# Minibinder design review: 4-hydroxybenzoyl-CoA thioesterase

The target is 4-hydroxybenzoyl-CoA thioesterase from Thermodesulfobacteriota.

Target sequence: MEQKKYLRVRYVETDAQGIVHHATYPVWFEEGRSDFLRKIEMPYSQWEQCGYFASVVDLSIRYVKPAYYEDELQIITILERYNKRFVEFKYKVFNEEENLLAHGHTKHLIVDTDGQPYVMNDTFFQQLKSKVSEQ

Starting binder sequence: GRLRRRFRQEGADIEVTIDYDRRGRITEIAIQVISDGRDARGRDDPAPRLTFYGGVRDDERAQRNPDRFVRRDVRGMLDLVRRYLQ

Nothing here has been measured; every structure and every outcome is a computed prediction.

## Candidate 1: p.Asp73Thr

The p.Asp73Thr mutant looks like a step backward in predicted binding. In the parent, Asp73 on binder helix 2 lies against target His22 and hydrogen-bonds to it. With threonine the binder cannot be placed reliably, so there are no new contacts to compare. The carboxylate may suit the histidine better than a branched, neutral side chain does. Asp73 stays.

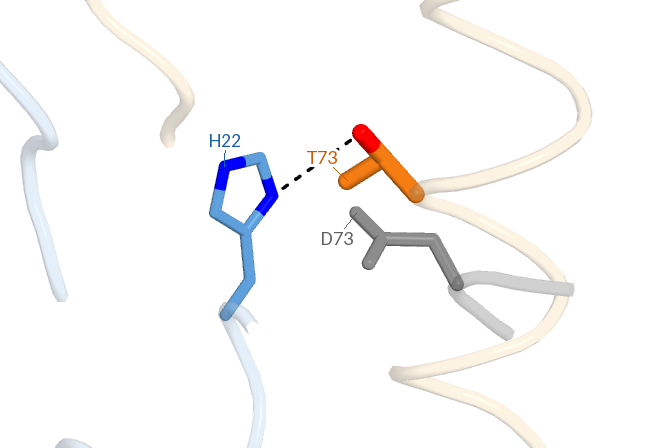
Close-up of p.Asp73Thr beside target His22, with the old side chain gray, the new one orange and the target blue. These views use one predicted model apiece and draw its polar contacts as dashes; the discussion ignores those that don't recur across predictions.

## Candidate 2: p.Leu80Phe + p.Tyr84Lys

The thing to know about p.Leu80Phe + p.Tyr84Lys is that it leaves the predicted interaction about where it was. On binder helix 2, Phe80 covers target Pro26 and Val27 as leucine does, while Lys84, like tyrosine, only grazes target Val27. The larger ring at 80 finds no new partner, and neither mutation is kept.

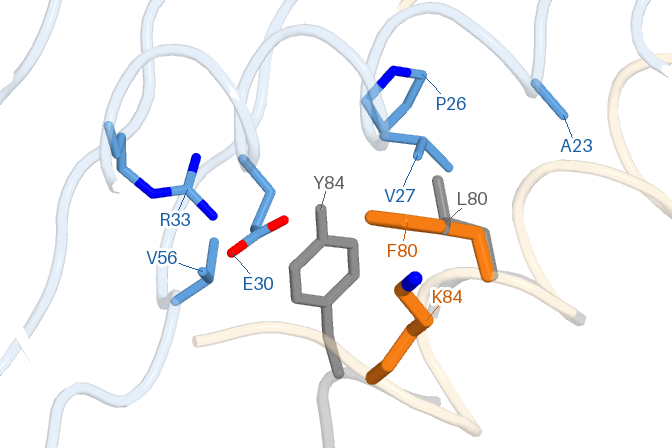
The p.Leu80Phe + p.Tyr84Lys pair with target Ala23, Pro26, Val27, Glu30, Arg33 and Val56.

## Candidate 3: p.Gly54Ile

Variant p.Gly54Ile is predicted to be strongly affinity-enhancing. Gly54, on binder strand 4, has no side chain and hardly reaches target Tyr63. Isoleucine packs against both target His22 and Tyr63. The large gain plausibly comes from burying nonpolar surface against these rings, and a beta-branched residue also suits a strand better than flexible glycine. This candidate becomes the parent.

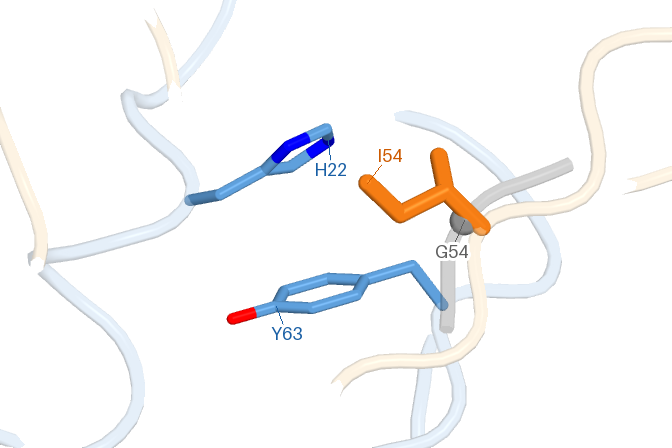
The p.Gly54Ile site with target His22 and Tyr63.

## Candidate 4: p.Gly55Asn

Under p.Gly55Asn, predicted affinity for the target goes up. Gly55 on binder strand 4 already shares a main-chain hydrogen bond with target Tyr63. Asparagine keeps it, adds a hydrogen bond to the backbone of target Val64 and rests against that residue. The short amide probably helps secure the end of the paired strands. Asn55 is carried forward with Ile54.

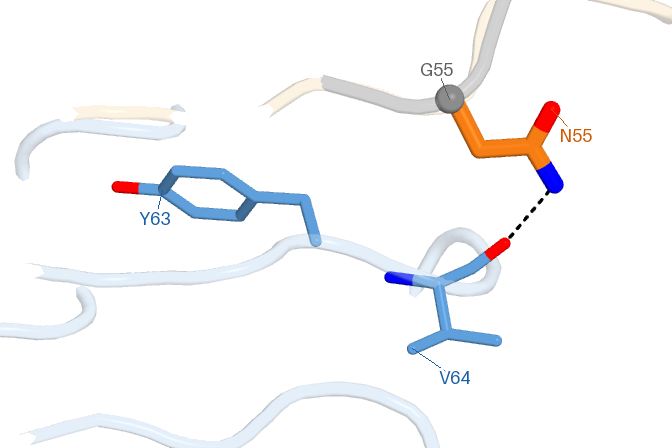
The p.Gly55Asn site with target Tyr63 and Val64.

## Candidate 5: p.Gly76Glu

Honestly, the p.Gly76Glu mutant looks like a wash in the predictions. Gly76 on binder helix 2 only brushes target Ala23, and glutamate makes similarly faint contact with target His21 and Ala23. Its charge gains no firm partner, and the parent keeps glycine.

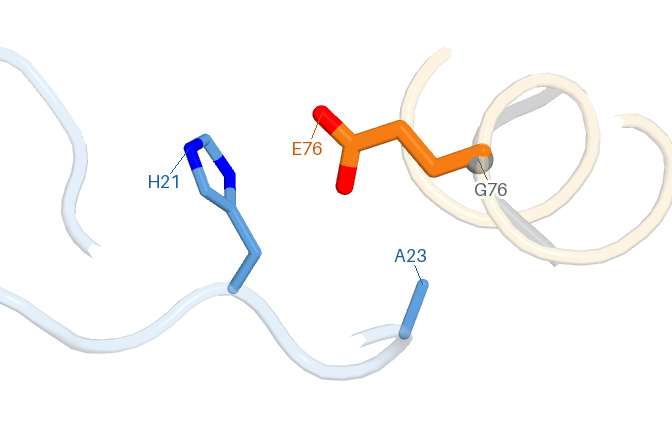
Close-up of p.Gly76Glu with target His21 and Ala23.

## Candidate 6: p.Asp44Lys + p.Asp45Arg

The point about p.Asp44Lys + p.Asp45Arg is that it strengthens the modelled interaction. Neither aspartate in this binder loop holds a consistent target contact. Arg45 now hydrogen-bonds to the backbone of target Asp114 and lies against target Gly115, while Lys44 just reaches target Gln116.

Other contacts shift too. Binder Pro46 meets target Leu109, binder Arg49 forms a salt bridge with target Asp58, and binder Phe52 reaches target His22. In exchange, binder Pro48 loosens from target Val56 and Val57, and binder Met77 leaves target Ala23.

Replacing negative charges with positive ones may suit a region containing target Asp58 and Asp114. Arg45 has the clearer contacts, but the gain cannot be assigned to either mutation alone. Both enter the parent.

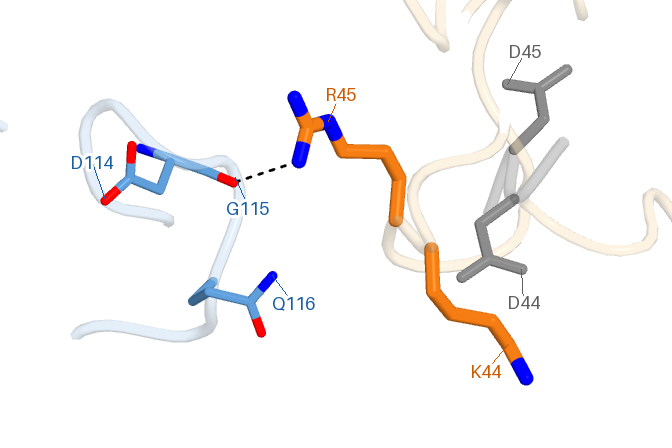
The p.Asp44Lys + p.Asp45Arg pair with target Asp114, Gly115 and Gln116, the old binder overlaid on the new pose.

## Candidate 7: p.Tyr53Leu

Variant p.Tyr53Leu is computed to be affinity-preserving. On binder strand 4, either residue makes main-chain hydrogen bonds with target Ile61 and Tyr63 and lies along target Arg62. Binder Arg61 also picks up packing against target Ile19, with no evident benefit. The aromatic ring seems dispensable here, but the parent retains Tyr53.

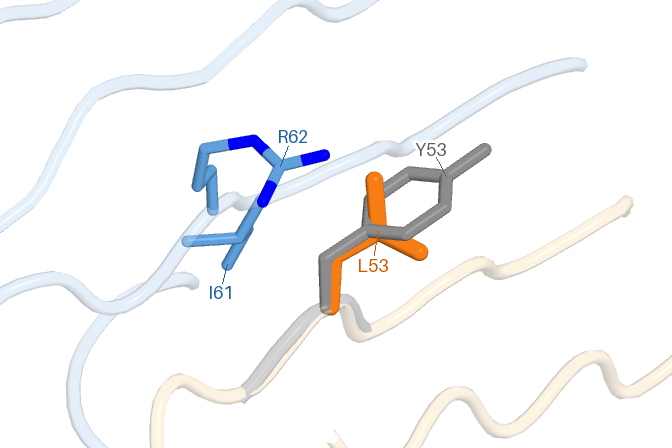
The p.Tyr53Leu site with target Ile61 and Arg62.

## Candidate 8: p.Phe52Met

Under p.Phe52Met, predicted affinity holds steady. Phe52 on binder strand 4 sits among target His22, Ala23, Ile61 and Tyr63. Methionine keeps only the packing with target His22 and Tyr63, which suggests that a flexible nonpolar side chain reaching those rings is enough. The mutation is not kept.

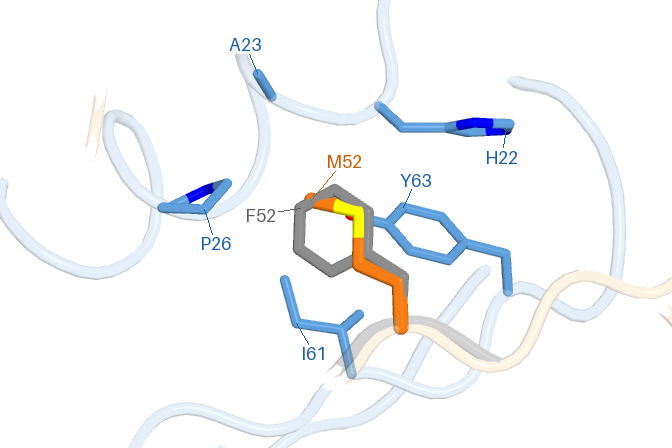
Close-up of p.Phe52Met with target His22, Ala23, Pro26, Ile61 and Tyr63.

## Candidate 9: p.Arg49Glu

The p.Arg49Glu mutant looks level with the parent in predicted binding. The charge reversal on binder strand 4 replaces a salt bridge to target Asp58 with a close approach of like charges, while the main-chain bonds to target Val57 and Leu59 survive. Strand pairing apparently matters more here than charge. Arg49 remains.

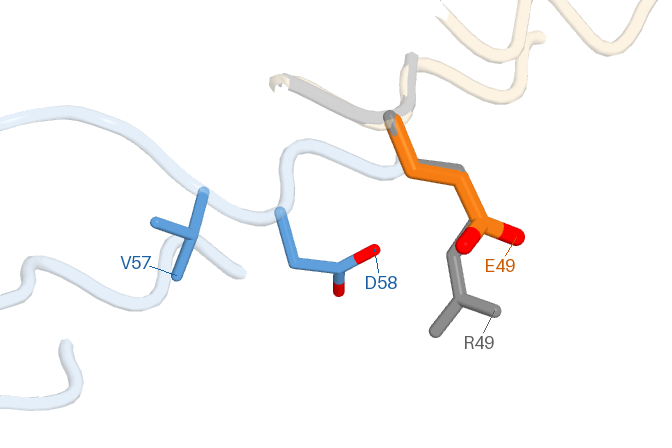
The p.Arg49Glu site with target Val57 and Asp58.

## Candidate 10: p.Arg61Tyr

The thing to know about p.Arg61Tyr is that it leaves the computed binding strength essentially alone. Arg61 on binder helix 1 forms a salt bridge with target Asp15, and both hydrogen-bonds to and leans on target Gln17. Tyrosine keeps no lasting contact. Those polar interactions may contribute little once the cost of displacing water is paid. The parent is unchanged.

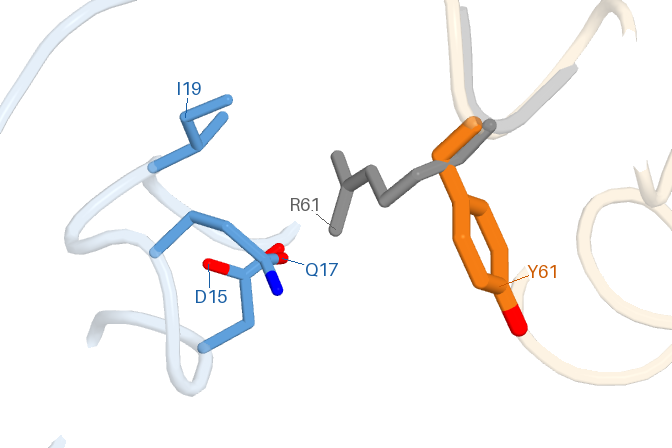
Close-up of p.Arg61Tyr with target Asp15, Gln17 and Ile19.

## Candidate 11: p.Pro48Trp + p.Phe52Trp

Variant p.Pro48Trp + p.Phe52Trp is predicted to be affinity-lowering. In the binder loop, Trp48 packs against target Val57, where proline only skims target Val56 and Val57. On strand 4, Trp52 retains target Ile61 and Tyr63 but gives up target His22 and Ala23.

Elsewhere, binder Met77 gains target His22 and Ala23, and binder Leu85 gains target Val56. Binder Arg45, Thr51 and Phe69 lose their packing with target Gly115, Ser60 and His22, respectively. The bulky indoles may force a less favorable seating, though their effects cannot be separated. Both are dropped.

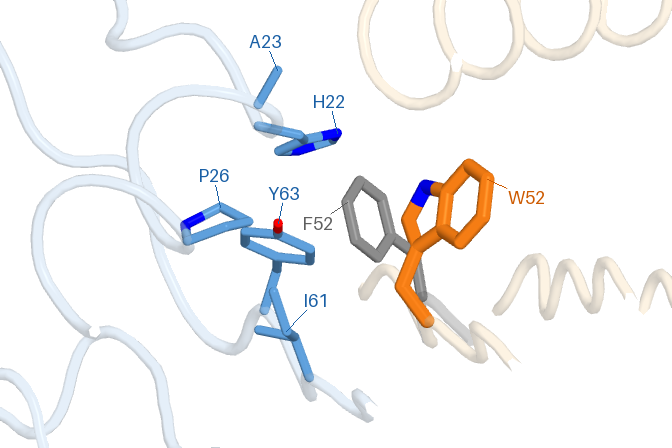
The p.Phe52Trp site with target His22, Ala23, Pro26, Ile61 and Tyr63.

## Candidate 12: p.Tyr53Phe + p.Leu80Phe

Under p.Tyr53Phe + p.Leu80Phe, predicted affinity goes down. Binder Phe53 keeps the strand pairing and the contact with target Arg62. On helix 2, Leu80 covers target Ala23 and Pro26 in this parent, whereas Phe80 keeps only the proline. Binder Tyr84 gains a hydrogen bond to the backbone of target Val56, and binder Arg49 loses its salt bridge with target Asp58.

These contacts do not clearly explain the decline: candidate 9 tolerates losing that bridge, and candidate 2 tolerates Phe80 in another background. Neither mutation is adopted.

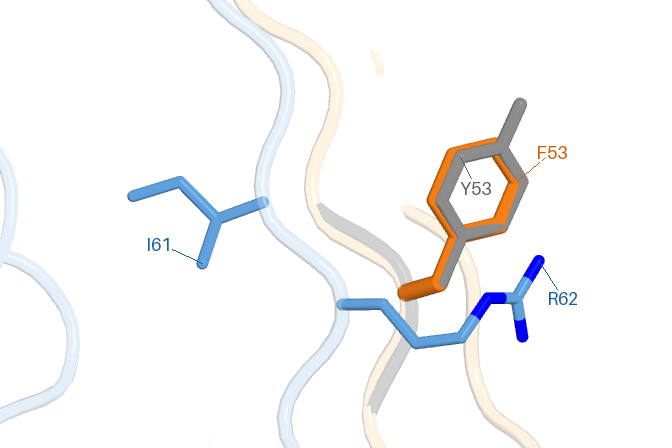
The p.Tyr53Phe site with target Ile61 and Arg62.

## Candidate 13: p.Arg61Asp

Honestly, the p.Arg61Asp mutant looks like a wash for modelled binding. Aspartate on binder helix 1 loses the salt bridge to target Asp15 and the hydrogen bond to target Gln17, which it now only grazes. Together with the tyrosine result, this implies that position 61 bears little of the load. Arginine stays.

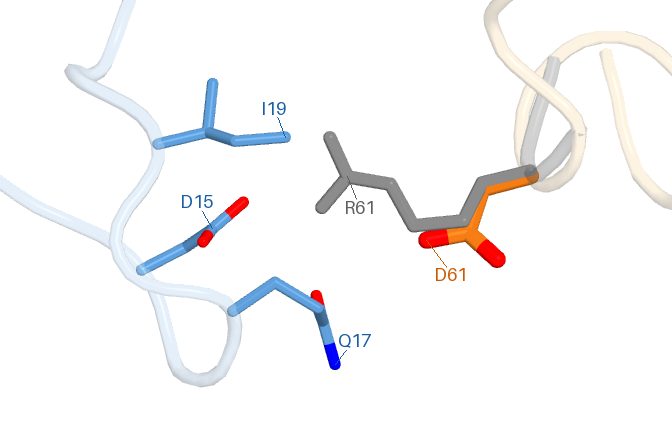
Close-up of p.Arg61Asp with target Asp15, Gln17 and Ile19.

## Candidate 14: p.Thr51Phe

The point about p.Thr51Phe is that it leaves the predicted interaction much the same. Either residue on binder strand 4 bonds through its backbone to target Leu59 and Ile61 and rests on target Ser60. Binder Arg61 gains contact with target Ile19, but the ring itself finds no additional partner. Thr51 is retained.

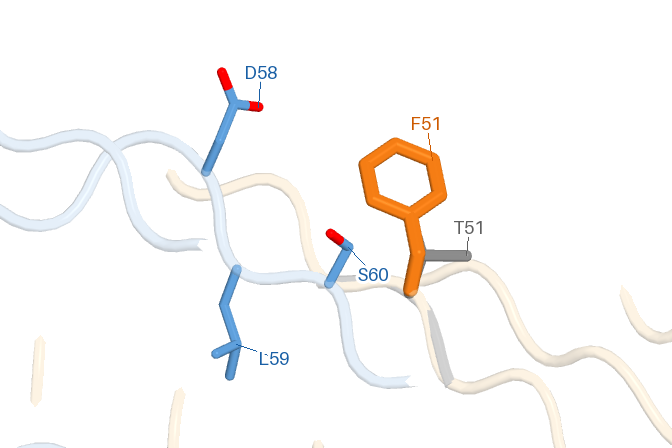
The p.Thr51Phe site with target Asp58, Leu59 and Ser60.

## Candidate 15: p.Gly76Trp

Variant p.Gly76Trp is modelled as affinity-preserving. From binder helix 2, tryptophan spreads over target His21, His22 and Ala23, where glycine makes almost no contact. Binder Phe52 and Leu80, however, both lose their packing against target Ala23. The indole may simply trade existing contacts for its own. It is not carried forward.

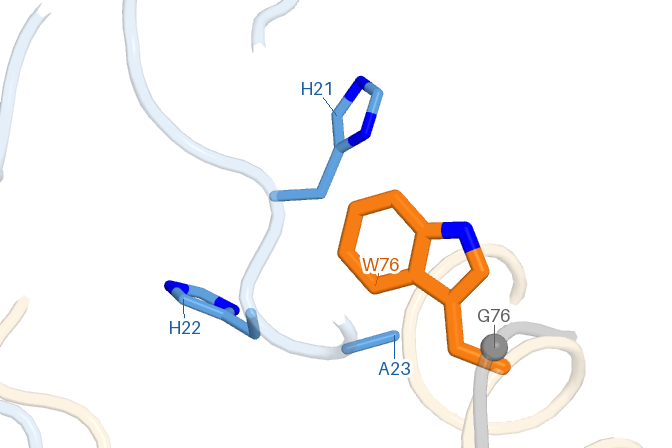
Close-up of p.Gly76Trp with target His21, His22 and Ala23.

## Candidate 16: p.Ala47Leu + p.Arg49Ile

Under p.Ala47Leu + p.Arg49Ile, computed affinity goes down. Leu47 in the binder loop, like alanine, scarcely reaches target Val57. Binder Ile49 keeps the main-chain bonds to target Val57 and Leu59 but cannot form the salt bridge with target Asp58, and binder Arg45 loses its packing against target Gly115.

Since glutamate at 49 is tolerated, the missing bridge alone is an unlikely cause. A disturbed binder loop is plausible, but neither mutation is isolated. The parent stands.

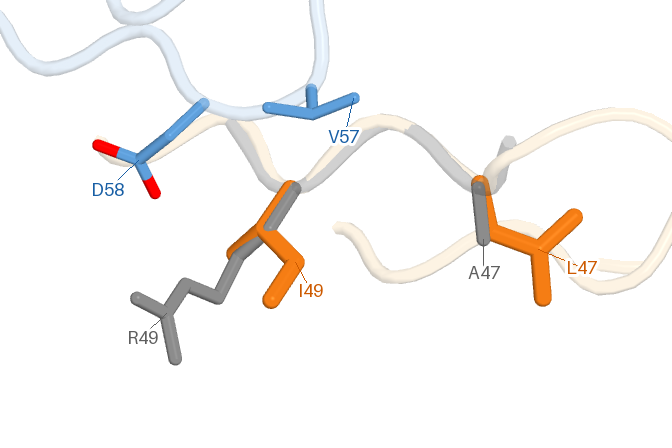
The p.Ala47Leu + p.Arg49Ile pair with target Val57 and Asp58.

## Resulting design: p.Asp44Lys + p.Asp45Arg + p.Gly54Ile + p.Gly55Asn

The best design is candidate 6, which includes the mutations from candidates 3 and 4. It is predicted to bind far better than the start, and its interface is modelled with confidence.

Final binder sequence: GRLRRRFRQEGADIEVTIDYDRRGRITEIAIQVISDGRDARGRKRPAPRLTFYINVRDDERAQRNPDRFVRRDVRGMLDLVRRYLQ

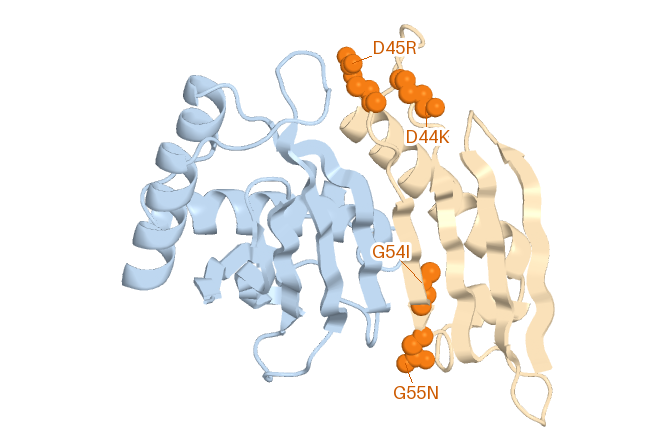
The whole complex, with the target pale blue, the binder pale orange and the side chains of p.Asp44Lys + p.Asp45Arg + p.Gly54Ile + p.Gly55Asn as orange spheres.

## What the target wants from a binder

The predictions favor a binder strand whose positions 49, 51, 53 and 55 pair with the target backbone from Val57 to Tyr63. The clearest side-chain preference is for a branched nonpolar residue, isoleucine, at binder 54, against target His22 and Tyr63. Beside it, phenylalanine or methionine serves at 52, and asparagine at 55 adds a bond to target Val64. They also favor aspartate over threonine at binder 73, facing target His22, and a basic pair over an acidic one at binder 44 and 45, near target Asp114 to Gln116.

The single mutations tried at binder 49, 51, 53, 61 and 76 make little predicted difference, even when they remove a salt bridge or add packing. Besides Thr73, the predictions argue against the binder combinations Trp48 with Trp52, Phe53 with Phe80, and Leu47 with Ile49. Each adds nonpolar bulk but costs existing contacts, so new bulk seems best placed where it fills a gap without displacing its neighbors.